Engineer: The target is a ribosomal subunit interface protein from the Parcubacteria group: MDIRIKTTDYSMPLEVADYLDQRIAAVEKLLSDDAATARCEVEVGRAAGHSQQGDVWRAEFIVIREGERSVAVATGESVNAAIDLAKDEILQQLRKNKGRNQTLAKRLGGRFKKWTRLGE

The starting minibinder has 81 residues: SERERRRAAEQALRLLWRIFRRRRNFDSVRDMLEWLAANPGALSFFSNDDPPVFVVGGEEFTIAELRDFNFDRLARAIAAQ

Structure prediction before any mutation:
């Protein structure tokens, strides 16, 4: 899996990077065979706005596979909380998209790919 | 303190080993550090600085400092035998 991590005005401590790496490993495990050609992009930093209380941290996961893009964003009171929440959401979306993509792939595996390429 | 900094450097070596050994097969911590020194792009998610700067336990390190720390640890272990 191609992993890209970005921070904005935040120097990620190694303890947080290790925490994040374990959550990325969970995403890779869910993707299974698709992981070899997938990209996982993660952004970690302060949430938009100026709140110094509550959910000051933001994490974003973007997973790209076979032209499909899944995005999850969460905020939290700590950087690790934001990471956990965004990870849970991206896993939930990937599980739903996995079932939907398998159904769509069955439909498109026949003649539908030819027609949609020509008409859409 | 210097004691706290040494403890943080040891933790930095352990954490880097956990992160990068899963992604690339290294024979030793020394080999990992040499590779990271030659491939600073692999460190972009820790720091946007040039050279990259890590934070561990409230202390800051570069790969060069961790290489020096690891060399000194190895030399002391050999001398103690």
């Amino acid at each position: 899996m191609d992993i890209r991590i970005k921070t904005t005005d935040y120097s990620m401590p190694l303890e947080v990077a290790d925490y994040l790496d374990q959550r990325i490993a969970a995403v890779e495990k869910l993707l299974s065979d698709d992981a070899a050609t997938a990209r996982c992009e993660v952004e970690v930093g302060r949430a938009a706005g100026h709140s110094q209380q509550g959910d000051v941290w933001r994490a974003e996961f973007i997973v790209i596979r076979e032209g499909e893009r899944s995005v999850a964003v969460a905020t939290g009171e700590s950087v690790n909380a934001a990471i956990d929440l965004a990870k849970d959401e991206i896993l939930q979306q990937l599980r739903k998209n996995k079932g939907r993509n398998q159904t769509l792939a069955k439909r498109l595996g026949g003649r539908f790919k030819k027609w949609t390429r020509l008409g859409e | 303190s210097e004691r706290e900094r040494r403890r943080a450097a040891e933790q930095a070596l352990r954490l880097l080993w956990r992160i990068f050994r899963r992604r690339r097969n290294f024979d030793s911590v020394r080999d990992m550090l040499e590779w990271l020194a030659a491939n600073p792009g692999a460190l972009s998610f820790f720091s946007n600085d040039d050279p990259p700067v890590f934070v561990v336990g409230g202390e800051e390190f570069t790969i060069a400092e961790l290489r020096d720390f690891n060399f000194d640890r190895l030399a002391r272990a050999i001398a103690a035998q």

Where do they meet?

Analyst: Mainly along the target helix bearing L14, E15, A17, D18 and D21. Binder L15, L16, F46, F54 and V56 surround L14, while R18, R22 and R23 form salt bridges with the aspartates. Binder F45 reaches I5 on a target strand. All structures and binding effects here are computed predictions, not measurements.

Engineer: How does a mutant with A12D, L16I and F45Y fare?

Analyst: It ranks far worse than the start. Binder A12 grazes target L14, L16 rests against it, and F45 covers I5, but the mutant has no reliable pose. Aspartate beside a leucine may be unwelcome, though no replacement is isolated.

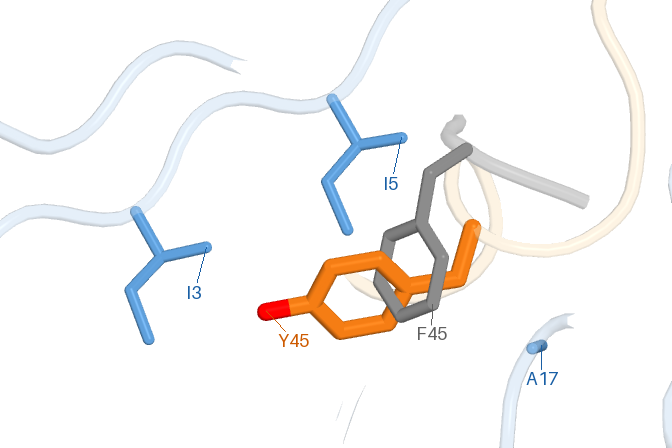
F45Y overlaid on the starting pose near target I3, I5 and A17, with the old side chain gray, the new orange and target residues blue. Each close-up shows one of several predicted models, with close polar atoms joined by dashes; the text goes by what most predictions agree on, which may be fewer bonds.

Engineer: What about L15V, L16Y and R18K, all in the first helix?

Analyst: They are predicted to be strongly deleterious. Both binder leucines contact target L14, and R18 pairs with D18. No dependable pose remains, so keeping the charge at 18 is not enough to offset whatever this combination disturbs.

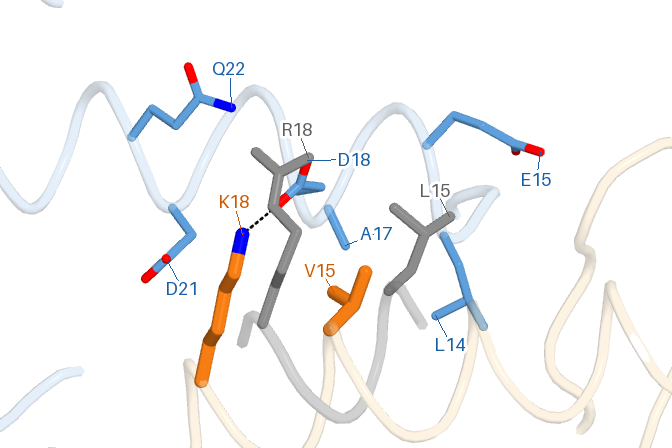
L15V and R18K near target L14, E15, D18 and D21.

Engineer: And Q11E, L15F and F54M?

Analyst: That mutant is expected to be a much weaker binder. Its placement is uncertain. Binder Q11 brushes target E15, so glutamate could bring repulsion, while the other replacements reshape the packing around L14. Any could be responsible.

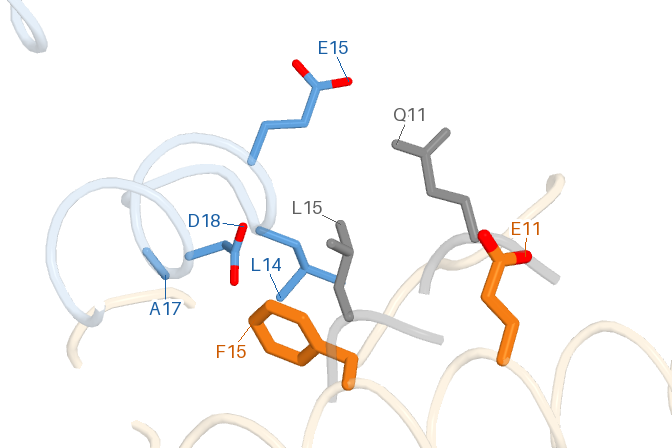
L15F and Q11E near target L14, E15, A17 and D18.

Engineer: What does A12P do alone?

Analyst: It ranks worse, so the start remains the incumbent. The alanine only skims target L14, yet the mutant lacks a trustworthy pose. Proline cannot donate a backbone hydrogen bond and may distort the binder's first helix.

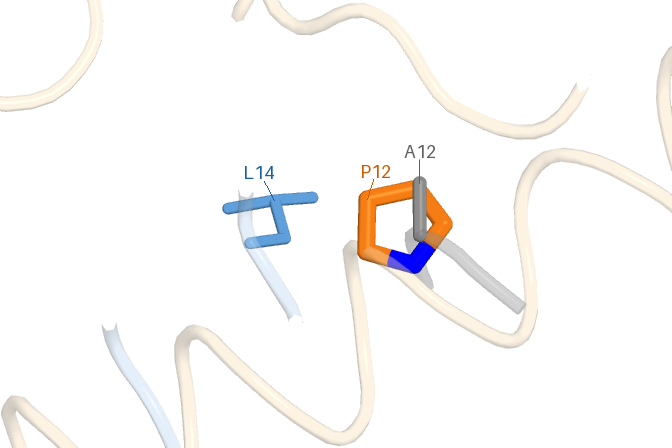
A12P beside target L14.

Engineer: How about F54V, on the binder's strand?

Analyst: It is predicted to bind better and becomes the incumbent. Valine still meets target L14, while binder R22 gains contact with A25 and V56 with E15. A smaller, β-branched residue suits a strand and may let its neighbors settle closer.

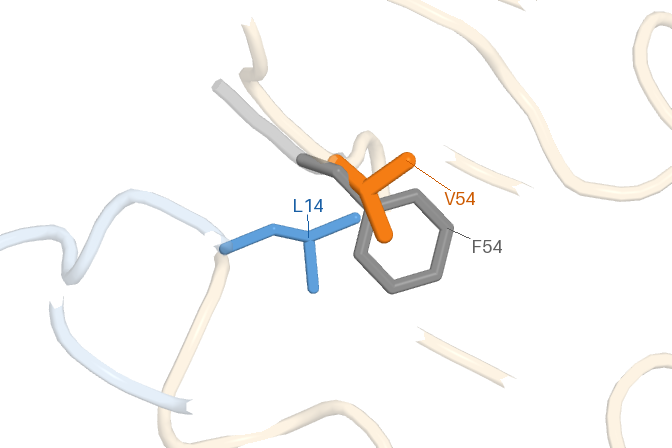
F54V beside target L14.

Engineer: What if F45Y is added to that?

Analyst: It is predicted to be neutral and is not kept. Both rings lie against target I5 and M12, and a hydrogen bond to T7 gives way to one between the binder and M12 backbones. The extra hydroxyl seems tolerated.

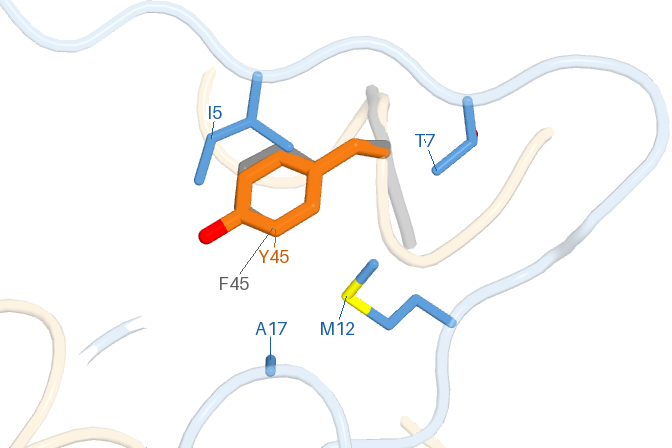
F45Y among target I5, T7, M12 and A17.

Engineer: How do A12K, R18K and F46K compare?

Analyst: Together they rank far worse. Binder F46 covers target L14 and A17, a nonpolar patch where lysine would be costly to bury. But the light L14 contact at 12 and the D18 salt bridge are also at stake, and no credible pose emerges to distinguish them.

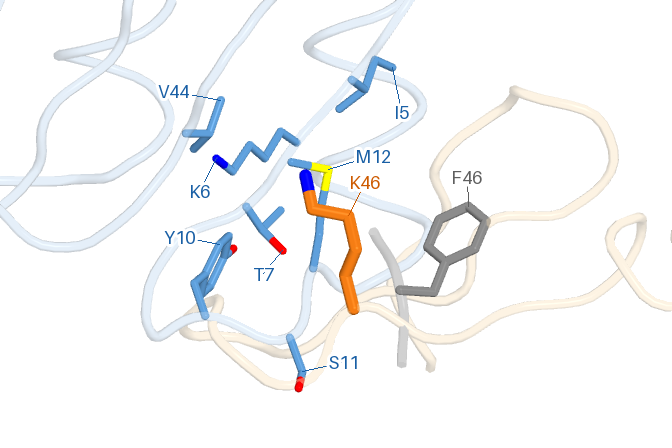
F46K overlaid on the incumbent's pose near target I5, T7, Y10 and M12.

Engineer: And L15I, S44G and F45Y together?

Analyst: The combination is predicted to be beneficial, and all three carry forward. Binder I15 keeps target L14 and D18 but releases E15, and I19 leaves D18. Y45 holds I5 and M12 without the T7 hydrogen bond, and neither residue at 44 makes steady contact. These contacts don't explain the gain. Since F45Y alone is neutral, the other replacements may matter, separately or in combination.

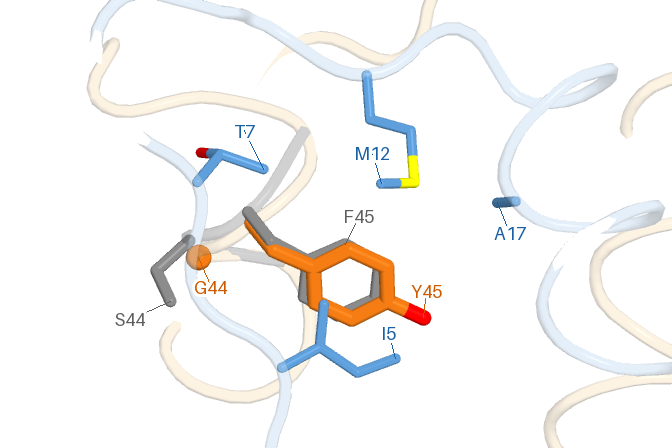
F45Y and S44G near target I5, T7, M12 and A17.

Engineer: What happens with R18N, I19Y and R23Q?

Analyst: The mutant is predicted to bind far worse. In the incumbent, binder R18 pairs with target D18, I19 sits against A17 and D21, and R23 touches I3 and pairs with D21. Removing the charges while enlarging 19 plausibly spoils this face, though the new pose is too uncertain to tell.

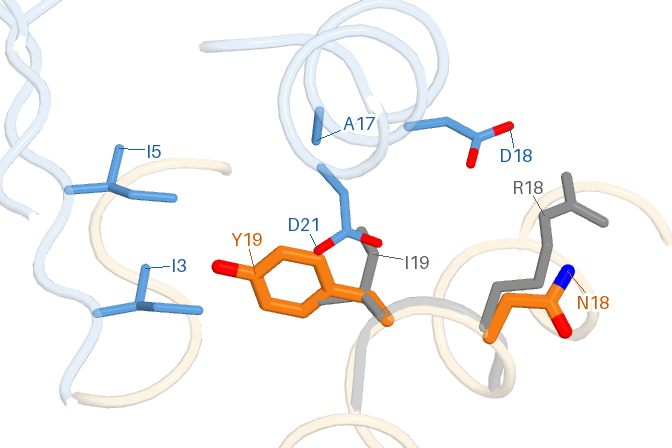
I19Y and R18N overlaid on the incumbent's pose near target A17, D18 and D21.

Engineer: Suppose we take I15R, I19L and V56I?

Analyst: That ranks far worse too. Binder R15 keeps target L14 and D18, adding E15 contact and a salt bridge to D18, while L19 and I56 retain their predecessors' partners. The contacts give no clear cause. Burying charge beside L14 might cost more than the bridge repays.

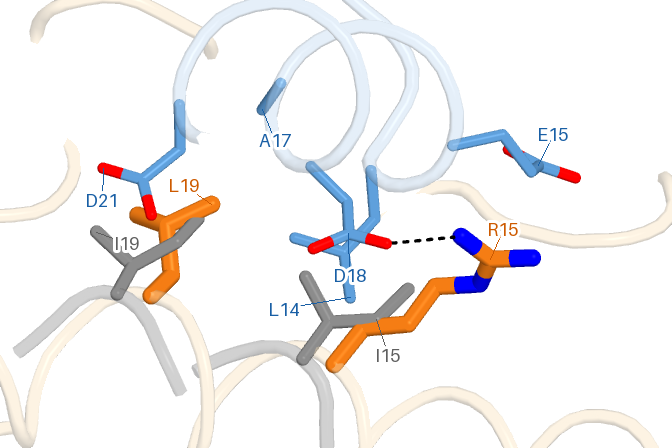
I15R and I19L near target L14, E15, A17, D18 and D21.

Engineer: How does L16V fare?

Analyst: A weaker binder is expected. Either residue touches target L14, but valine is shorter and less suited to a helix, so it may pack less snugly or unsettle the binder.

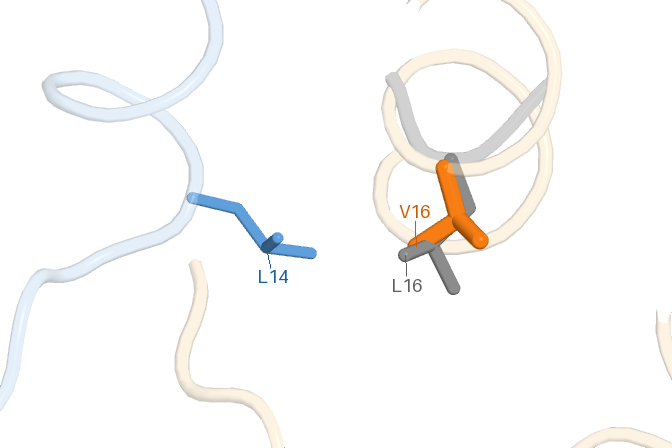
L16V beside target L14.

Engineer: What about V56Y, on the strand?

Analyst: It ranks better and becomes the incumbent. Its target partners are still L14 and E15. The broad ring probably covers more of the leucine and the glutamate's nonpolar stem.

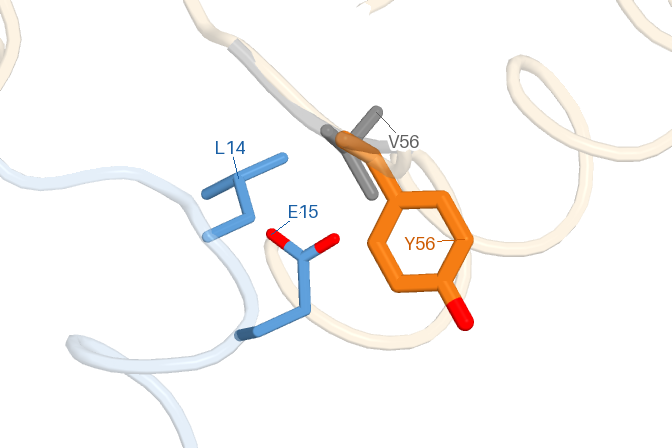
V56Y beside target L14 and E15.

Engineer: And P51R, in a binder loop?

Analyst: It is predicted to be strongly deleterious. Neither residue steadily touches the target, so contacts offer no explanation. Proline's rigidity may help position the strand that follows.

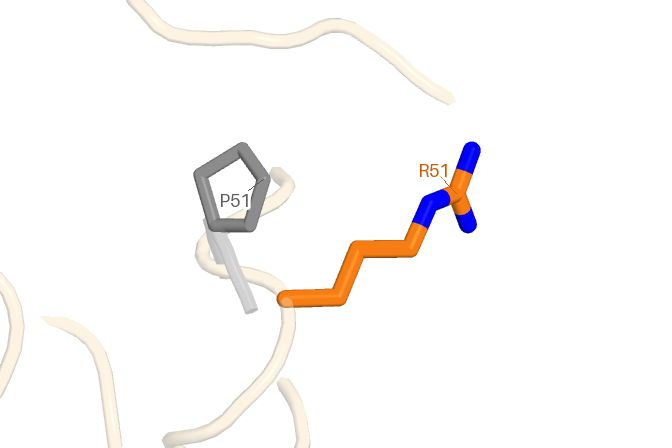
P51R, with no target residue close enough to draw.

Engineer: What does D31E do in the second helix?

Analyst: The ranking is essentially unchanged, and the incumbent stays. Both side chains are acidic, and neither has a lasting target contact.

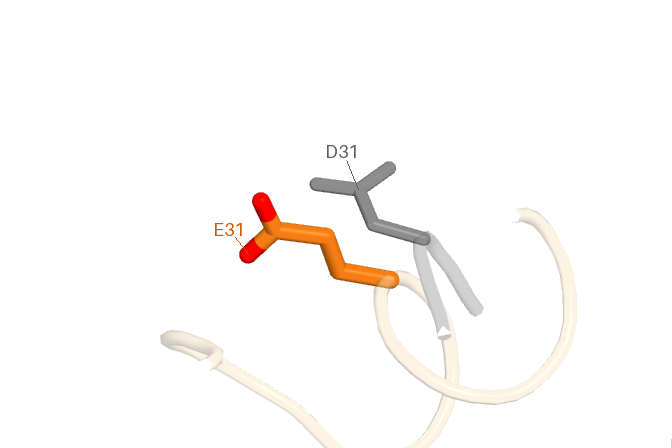
D31E, with no target residue close enough to draw.

Engineer: How about I15L, F46D and P51E?

Analyst: That mutant is expected to be a far weaker binder. Binder L15 keeps target L14 and D18, and 51 stays clear, but D46 abandons L14 and A17, and Y45 loses I5 and M12. New contacts from I19 to D18 and from R22 to D21 and A25 apparently don't compensate. Losing the aromatic packing is a plausible cause, though the proline is gone too.

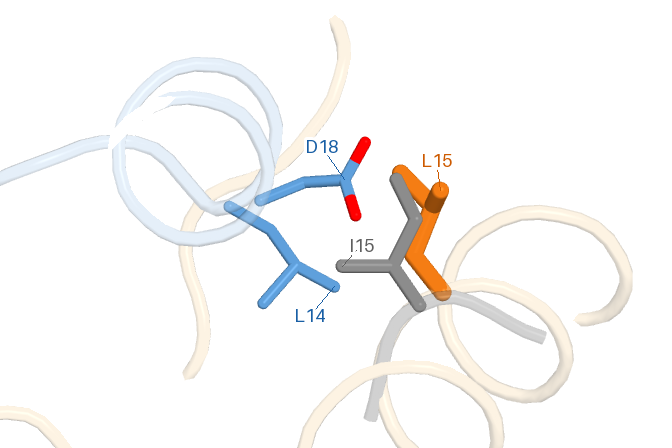
I15L beside target L14 and D18.

Engineer: And A37E, in the second helix?

Analyst: It is predicted to be neutral and is not adopted. Neither residue engages the target steadily, and the added charge seems tolerated there.

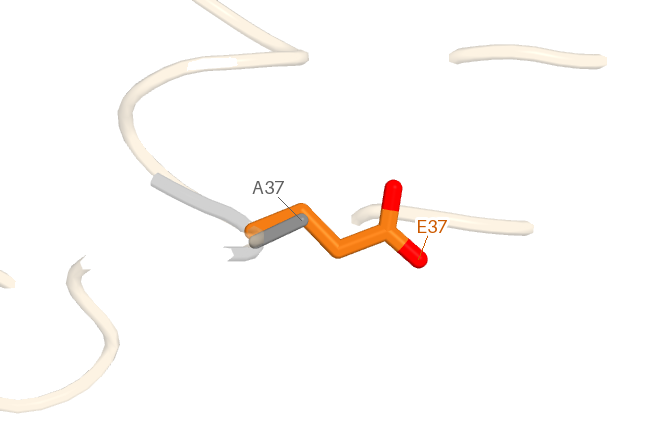
A37E, with no target residue close enough to draw.

Engineer: What does R23D do in the first helix?

Analyst: It is predicted to bind worse. In this incumbent, binder R23 leans on target I3 and no longer bridges to D21. The shorter aspartate loses that packing, although R22 gains some against D21. Negative charge near this acidic helix may also hurt.

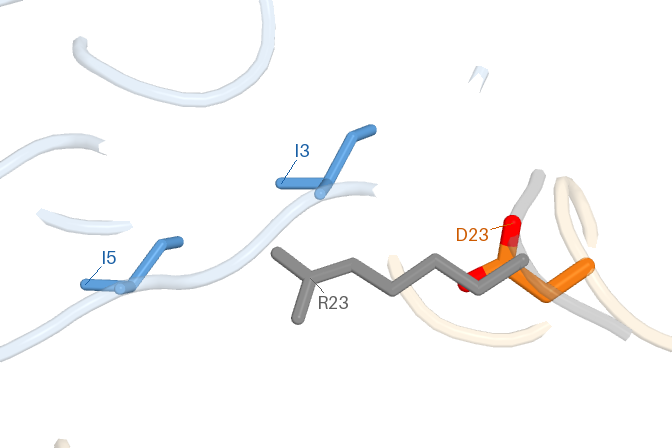
R23D near target I3 and I5.

Engineer: Which design is best overall?

Analyst: The one carrying L15I, S44G, F45Y, F54V and V56Y. It ranks far better than the start and has a confidently predicted interface: SERERRRAAEQALRILWRIFRRRRNFDSVRDMLEWLAANPGALGYFSNDDPPVVVYGGEEFTIAELRDFNFDRLARAIAAQ

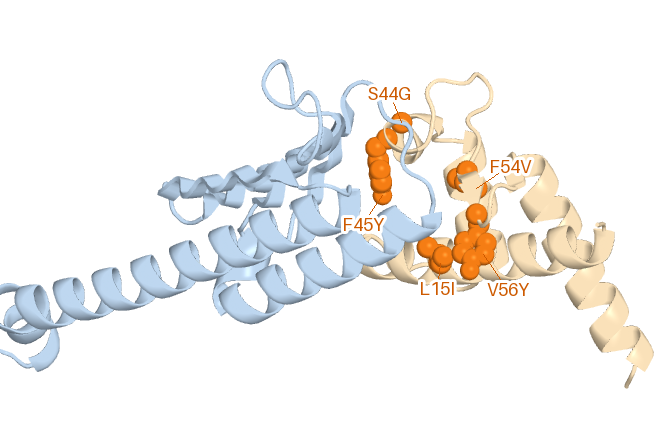
The final complex, target pale blue and binder pale orange, with side chains that differ from the start as orange spheres.

Engineer: So what does this target want from a binder?

Analyst: The predictions favor a close, nonpolar enclosure for target L14: binder I15, L16 and F46, with a small valine at 54 and a broad tyrosine at 56. Binder V55 and G57 add backbone hydrogen bonds to L14 and E15. An aromatic ring at 45 covers target I5 and M12, and I19 meets A17 and D21. The favored design keeps arginines at 18 and 22 for target D18 and D21, and at 23 to reach I3.

The predictions disfavor proline at binder 12, valine at 16, aspartate at 23 and replacing P51, despite its lack of contact. Charge at 15 or 46 also looks risky, although that evidence comes only from combined replacements.